# Substitutions in a nanobody against a Spirochaetota glutaredoxin

The target, a glutaredoxin from Spirochaetota: MWGKKTKQPQGSPLESIPFTTVEGHQATQPLTVFALSTCGFCRRAITFLNDSGVAYRYVYMDKLDKPSQDAVRAYVKQTFHTMLSYPFLCIGEDDYLTGFIRASWEKELGNG

The starting nanobody: EVQLVESGGGLVQAGGSLRLSCVASGIDISDYRLAWYRQPPGNERDWVATIGRYTINYADSVKGRFTVSRDNAKNTLYLQMNSLEPEDTATYYCWDHRHGIWGQGTLVTVSS

Computed backbone of the complex, before any changes:
């Protein structure tokens, strides 16, 4: 009999991306930030997350090679049906926030 | 245990409107990313719209004509379809990304 294969994501499409991992308390979903190293709002978003004590990971898109940049853009389009804009917060694969609006980011961390 | 049940499909004339419903059980839809897909006869499933906690996204072909919404009290996802065209004829499915669960579908036929 032909064995059935579970259609689950095997490995991460972001597996090769050199994320910086920030330790902290676990959020309800894994948090990932795509940022630009030259972006003031990105710095404010990262400072906010650091101050909150939450565990998350981030990467500066402008520091990635072209194939990695393309992989991230494809992932965001496929997963969230949107184009990447900065800062971009992935809330697992359930949703995203883009642009640093403090009230919105506070609500996500406080509400779970 | 997670189930999605679509309803509200039917025959409608071009230019008309329909509202589809997707009743969820086993999840709280306010916390999950849900989507509408459609499968035209003899074709592959196409993405239509996605609603998350913070974001809503539409396929270009339906933008401005279709509106996705939810009623958390009834645990129900809606798709309001206006200005219907014959090319909107399809079986419409709701989709739960996290669990990989499809509903059984509801048929929409748009006649000229």
């Amino acid at each position: 009999m032909w064995g059935k294969k579970t259609k689950q994501p095997q490995g991460s499409p972001l597996e090769s991306i050199p994320f910086t991992t920030v330790e902290g308390h676990q959020a309800t979903q894994p948090l990932t930030v795509f940022a630009l190293s030259t972006c003031g709002f990105c710095r404010r978003a990262i400072t906010f997350l650091n101050d909150s004590g939450v565990a998350y990971r981030y990467v500066y898109m402008d520091k990635l090679d072209k194939p990695s940049q393309d992989a991230v853009r494809a992932y965001v389009k496929q997963t969230f049906h949107t184009m990447l804009s900065y800062p971009f917060l992935c809330i697992g694969e359930d949703d995203y926030l883009t642009g640093f609006i403090r009230a919105s980011w506070e609500k996500e961390l406080g509400n779970g | 245990e997670v189930q999605l049940v679509e309803s509200g499909g039917g025959l409608v004339q071009a230019g008309g409107s329909l509202r589809l419903s997707c009743v969820a059980s086993g999840i709280d839809i306010s916390d999950y990313r849900l989507a509408w897909y459609r499968q035209p006869p003899g074709n592959e499933r196409d993405w239509v719209a996605t609603i998350g906690r913070y974001t809503i996204n539409y396929a270009d072909s339906v933008k401005g004509r279709f509106t996705v919404s939810r009623d958390n009290a009834k645990n129900t996802l809606y798709l309001q379809m206006n200005s219907l065209e014959p090319e909107d004829t399809a079986t419409y499915y709701c989709w739960d990304h996290r669990h990989g669960i499809w509903g059984q579908g509801t048929l929409v036929t748009v006649s000229s």

The site centres on a target strand carrying Asp94, Asp95, Tyr96 and Leu97, just after the loop residue Glu93. Nearby are the target's Ile91, its helix residue Glu108, and a patch formed by Thr79, Phe80 and His81. The starting nanobody meets this acidic, partly aromatic surface with Arg33 in CDR1, Trp47 in the framework, Arg53, Tyr54 and Thr55 in CDR2, and His97 and Arg98 in CDR3.

All structures and binding outcomes here are computer predictions, not measurements. Residues are numbered sequentially along each chain, without an antibody scheme. Every substitution is made in the nanobody, and each mutant is built on and compared with the current lead, initially the starting design.

Mutant 1. What does Arg33Lys/Thr50Pro/Gly52Phe do? Prediction: affinity falls. Arg33 forms a salt bridge with target Asp95 and hydrogen-bonds to the backbone of target Phe80, while Thr50 and Gly52 only graze the surface. The mutant cannot be placed reliably. A shorter cation, a backbone-constraining proline and a bulky ring are all possible causes.

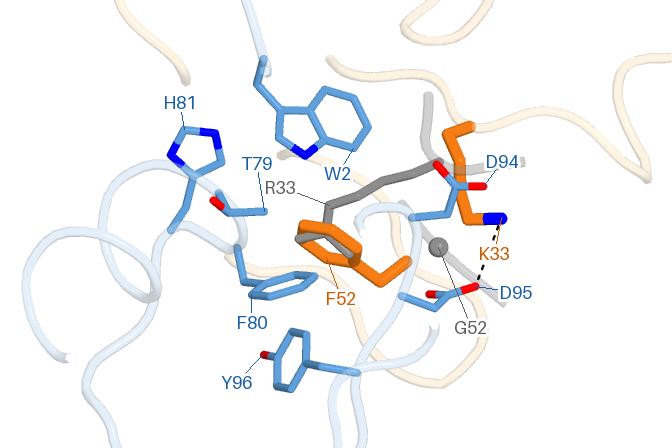
Arg33Lys and Gly52Phe near target Phe80, Asp94 and Asp95, with old side chains gray, new ones orange and target residues blue. Dashes in these pictures mark polar contacts in a single prediction; the text goes by what most predictions agree on, which may be fewer bonds.

Mutant 2. How does Thr50Ser/Thr55Ala/His97Tyr fare? Prediction: it is expected to be a weaker binder. In the lead, Thr55 hydrogen-bonds to target Asp95 and His97 to target Glu93. The new contacts are uncertain, but alanine has no hydroxyl to offer, and tyrosine may fit poorly in histidine's place.

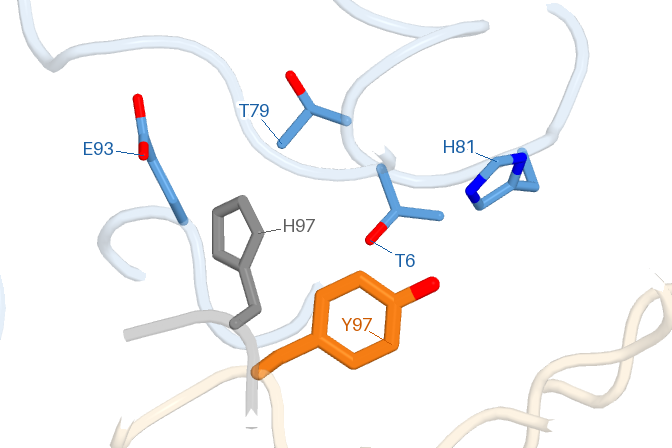
His97Tyr with target Thr79, His81 and Glu93.

Mutant 3. What follows from Gly52Ala/Arg98Gly? Prediction: binding weakens. Gly52 lies at the edge of target Asp94 and Asp95, and Arg98 pairs with that Asp94. No dependable structure emerges, but glycine cannot keep the salt bridge. Either substitution could be responsible.

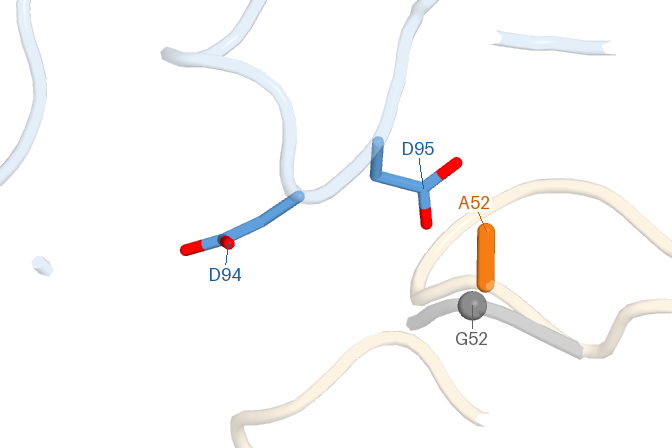
Gly52Ala laid onto the earlier design's pose, beside target Asp94 and Asp95.

Mutant 4. What about Asp31His/Arg53His/Asn57Gln? Prediction: computed affinity drops. Asp31 and Asn57 make only glancing contact, whereas Arg53 forms a salt bridge with target Glu108. Histidine is shorter and mostly neutral, but with three changes and an uncertain pose, the cause stays open.

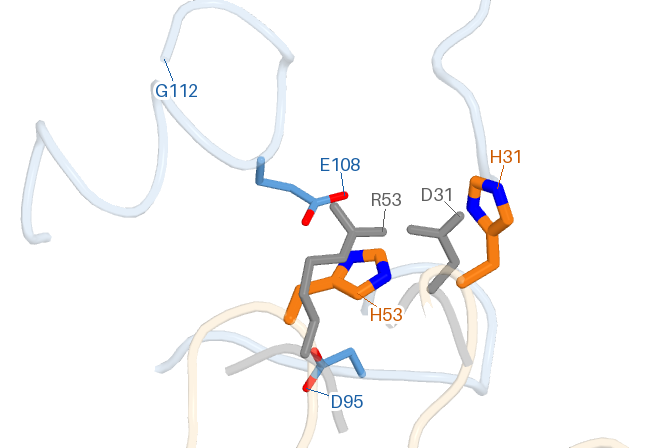
Arg53His and Asp31His with target Asp95 and Glu108.

Mutant 5. What does Asp31Gly do? Prediction: affinity rises, and this mutant becomes the current lead. Position 31, in CDR1, only brushes target Asp94 before and after, so the contacts do not explain the gain. Removing a negative charge near an acidic surface plausibly eases repulsion.

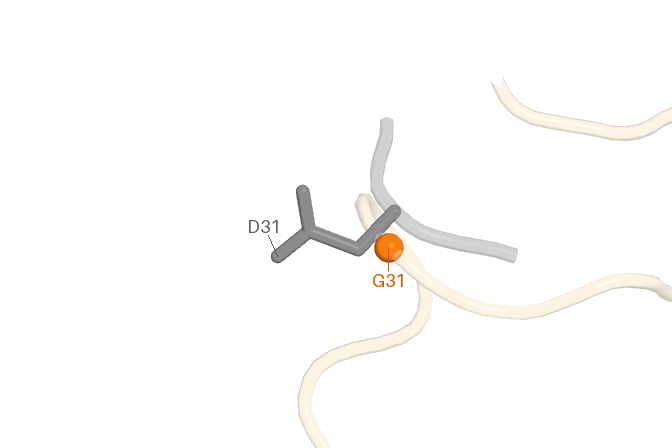
Asp31Gly, with no target residue close enough to be drawn.

Mutant 6. How does Gly31Lys/Tyr54His compare? Prediction: a far weaker binder is expected. Gly31 has little contact, but Tyr54 rests against target Ile91, Asp95, Leu97 and Glu108, and hydrogen-bonds to that glutamate. The smaller, more polar histidine may cover this patch poorly, though the mutant's pose is unresolved and the lysine could contribute.

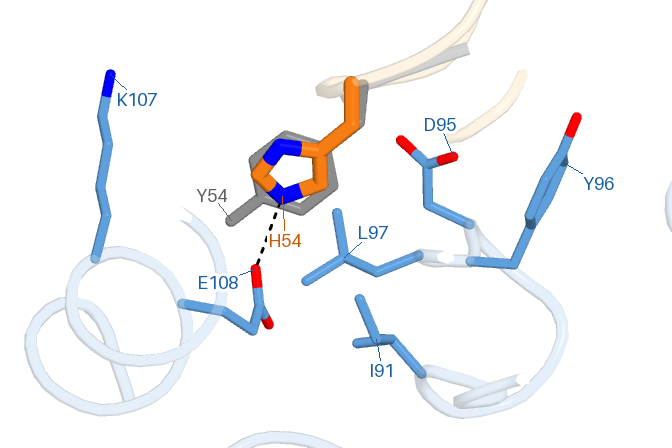
Tyr54His among target Ile91, Asp95, Leu97 and Glu108.

Mutant 7. What does Gly52Ala do alone? Prediction: affinity falls sharply. This CDR2 glycine skims target Asp94 and Asp95, and with alanine the model finds no convincing complex. In this sequence background, the loop may not accommodate an extra methyl group.

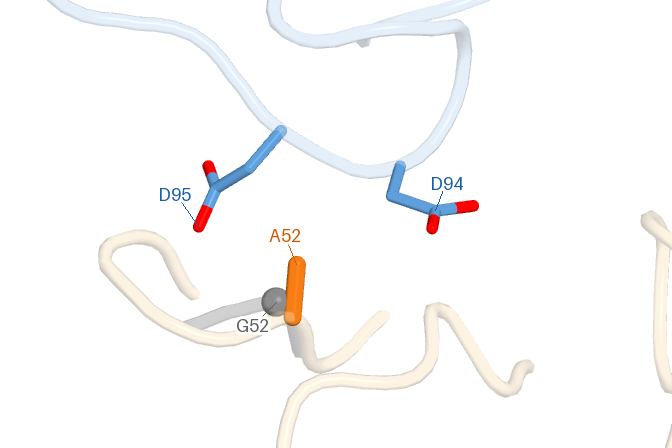
Gly52Ala beside target Asp94 and Asp95.

Mutant 8. What comes of Tyr54Phe/Asn57Asp? Prediction: binding is expected to be much weaker. Phenylalanine lacks the hydroxyl that Tyr54 offers target Glu108. Asn57, which lightly touches target Phe80, His81, Thr82 and Tyr96, becomes a negative charge near an acidic site. Either could hurt, and there is no reliable pose to separate them.

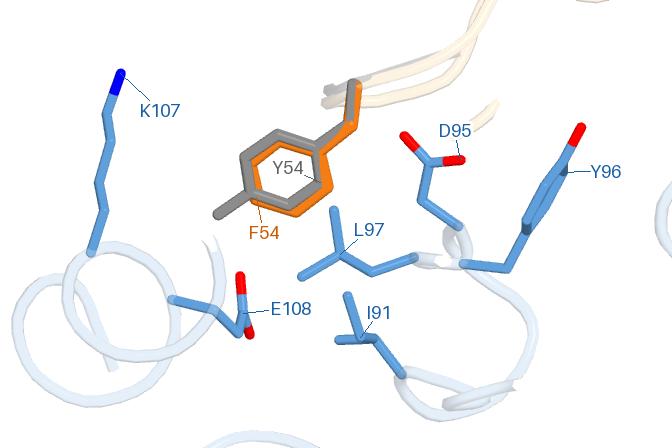
Tyr54Phe laid onto the earlier design's pose, with target Ile91, Leu97 and Glu108.

Mutant 9. And Gly52Ala/Tyr54Phe? Prediction: affinity falls steeply. The pair adds a methyl near target Asp95 and removes the hydroxyl that bonds to target Glu108, leaving the new contacts uncertain. Gly52Ala alone already causes a large loss in this lead, so the result says little about phenylalanine.

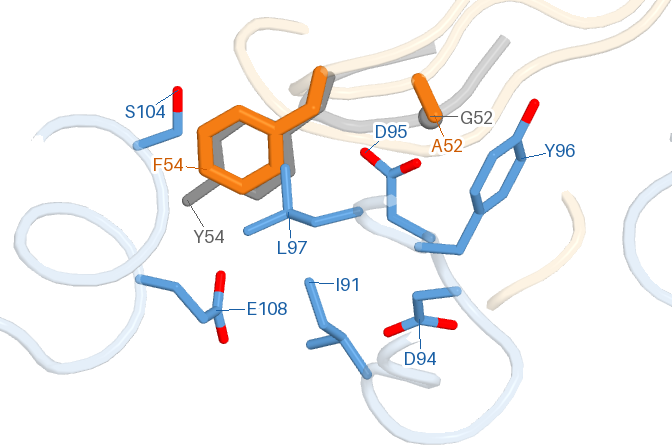
Tyr54Phe and Gly52Ala with target Asp94, Asp95, Leu97 and Glu108.

Mutant 10. What is the effect of Arg33Lys/Thr55Asp? Prediction: this is expected to be a much weaker binder. In the current lead, Arg33 hydrogen-bonds to the backbone of target Thr79 and Glu93, and Thr55 to target Asp95. The mutant has no trustworthy placement. Lysine may not bridge as arginine's broad guanidinium does, and aspartate would face a like charge.

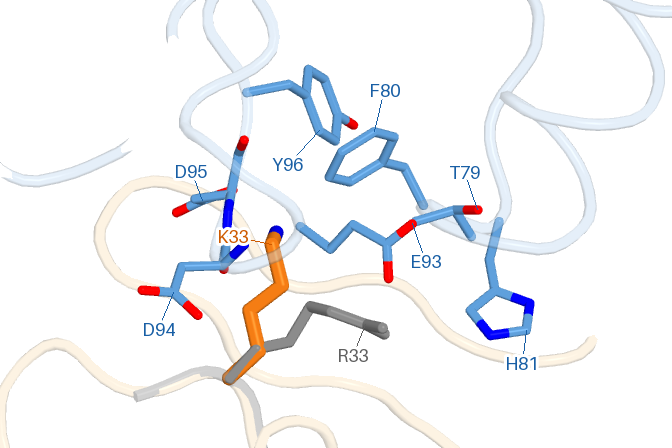
Arg33Lys laid onto the earlier design's pose, with target Thr79, Glu93 and Asp94.

Mutant 11. How does Asp28Thr/Thr50Met/Gly52Ala fare? Prediction: affinity rises greatly, making this the current lead. Where Thr50 only grazes target His81, the longer, nonpolar Met50 lies against both Phe80 and His81. Ala52 now rests on target Asp95, and Trp47 gains a hydrogen bond to target His81, although Arg53 loses its salt bridge. Position 28 has no steady contact either way.

Since Gly52Ala alone is harmful, its effect evidently depends on the accompanying substitutions. Met50 may seat the interface so that the methyl fits, but no mutant isolates its role.

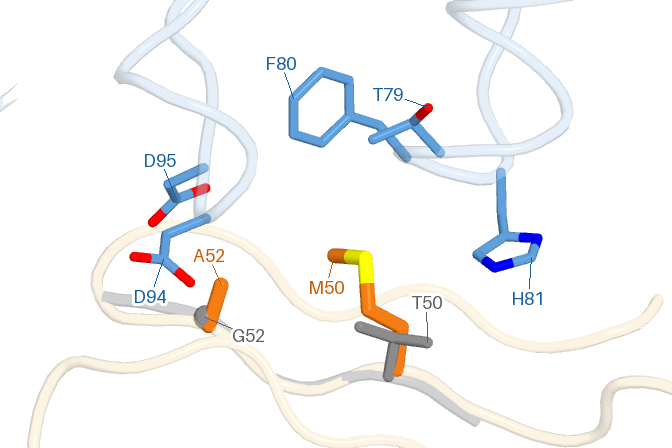
Thr50Met and Gly52Ala with target Phe80, His81 and Asp95.

Mutant 12. What does Asn57Ser do? Prediction: a large loss of affinity. Once peripheral, Asn57 in CDR2 now hydrogen-bonds to the target's Phe80 backbone and to its Tyr96. The mutant's pose is uncertain, but serine is probably too short to span these partners as the amide does.

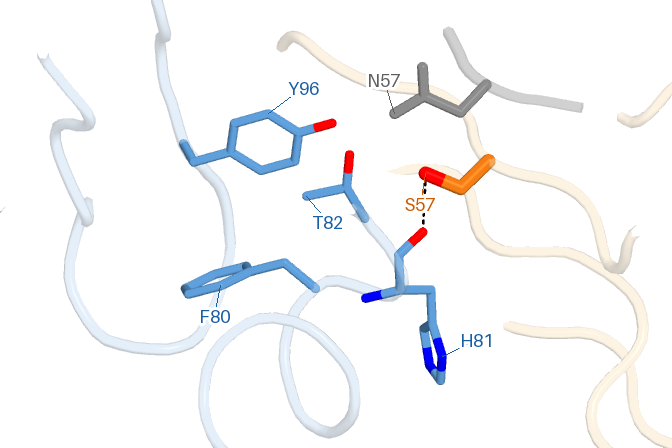
Asn57Ser with target Phe80, His81, Thr82 and Tyr96.

Mutant 13. What about Leu34Asn/Ala52Ser/His97Leu? Prediction: it is expected to be a weaker binder. Ser52 adds a hydrogen bond to the backbone of target Asp94. However, Leu97 merely leans on that aspartate, losing histidine's hydrogen bond to it and the contact with target Glu93. Position 34 stays off the interface, where a polar replacement might disturb the nanobody's core.

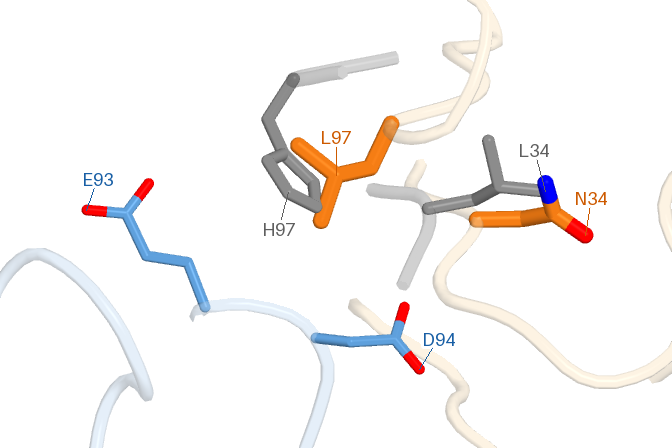
His97Leu and Leu34Asn with target Glu93 and Asp94.

Mutant 14. Where does Tyr32Arg/Trp95Tyr land? Prediction: affinity is about unchanged, and the lead stays. Arg32 gives up tyrosine's contact with target Asp94, and nanobody position 95 has no steady contact in either form. Hydrogen bonds from His97 and the Arg33 backbone to target Asp94 also go, suggesting that these are dispensable.

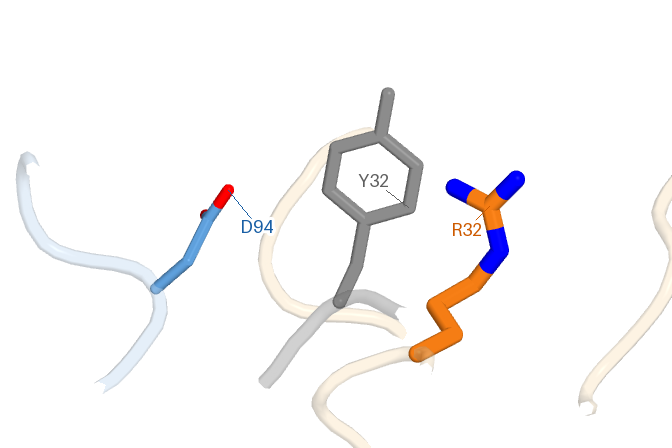
Tyr32Arg beside target Asp94.

Mutant 15. What does Arg53Ser do? Prediction: binding holds roughly level, and the substitution is not carried forward. Both residues hydrogen-bond to target Asp95 through their backbone. With the salt bridge to target Glu108 already gone, the arginine side chain appears to add little.

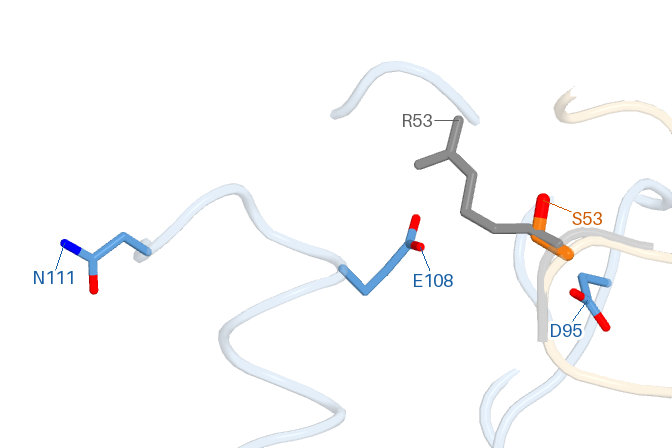
Arg53Ser with target Asp95, Glu108 and Asn111.

Mutant 16. How does Arg33Leu/Ala52Val compare? Prediction: computed affinity drops a long way. Leucine cannot reproduce arginine's side-chain hydrogen bonds to the backbone of target Thr79 and Glu93. Branched valine may also crowd target Asp95, where alanine fits. Without a credible complex, neither can be singled out.

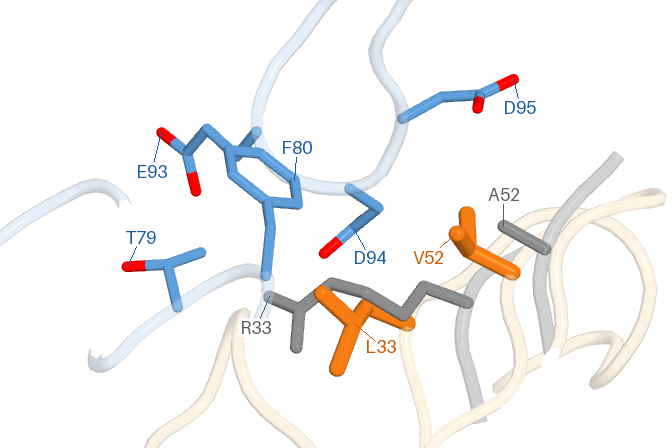
Arg33Leu and Ala52Val with target Thr79, Glu93, Asp94 and Asp95.

Mutant 17. What follows from His99Arg/Gly100Lys? Prediction: it is expected to be a stronger binder, and it becomes the current lead. Neither CDR3 position holds a steady target contact, before or after. Elsewhere, Asn57 settles against target His81, while Met50 leaves target Phe80 and Arg33 sheds some contact. These shifts do not clearly explain the gain, which may reflect longer-range attraction to the acidic site.

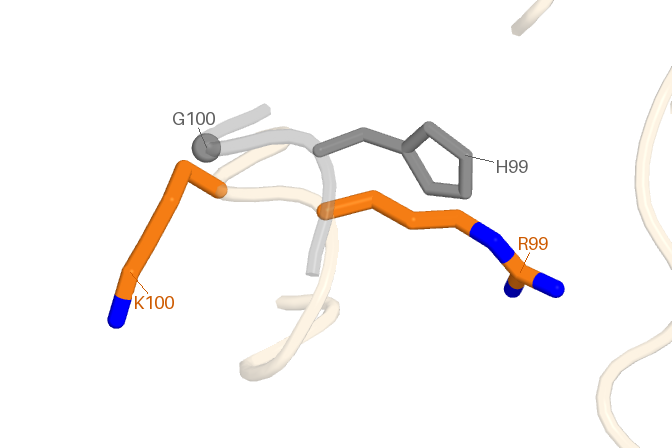
Gly100Lys and His99Arg, with the old binder laid onto the new pose and no target residue close enough to be drawn.

The best design overall is mutant 17, which carries Asp28Thr/Asp31Gly/Thr50Met/Gly52Ala/His99Arg/Gly100Lys. It is predicted to bind far more strongly than the start, and its interface is modelled with confidence.

Its sequence: EVQLVESGGGLVQAGGSLRLSCVASGITISGYRLAWYRQPPGNERDWVAMIARYTINYADSVKGRFTVSRDNAKNTLYLQMNSLEPEDTATYYCWDHRRKIWGQGTLVTVSS

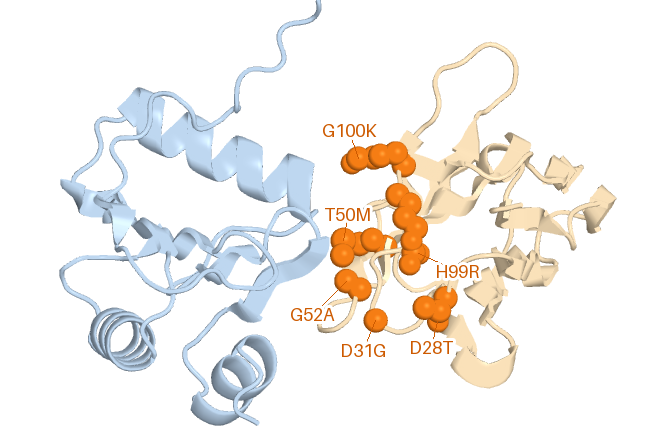
The whole final complex, with the target pale blue, the nanobody pale orange and side chains that differ from the start as orange spheres.

So what does this target want? The predictions favor hydrogen-bond donors and positive charge facing its acidic run from Glu93 to Asp95. The nanobody's Arg33 ties together the backbone of target Thr79 and Glu93, His97 also bonds to that Glu93 backbone, Thr55 bonds to target Asp95, and Arg98 pairs with target Asp94. Tyr54 supplies a ring for target Ile91 and Leu97 and a hydroxyl for target Glu108. Every mutant replacing one of these nanobody residues fares worse, though always alongside other substitutions.

Around target His81, the predictions favor large, mostly nonpolar side chains, as in Trp47 and Met50, plus an amide at position 57, where serine alone is very costly. Position 52 is best kept small, with alanine succeeding only in the company of Thr28 and Met50, while position 53 tolerates serine in that background. The predictions also favor removing the acid at position 31 and adding basic residues at 99 and 100 together. They argue against new acids in CDR2, bulk at position 52, and trimming the side chains that hold the polar network together.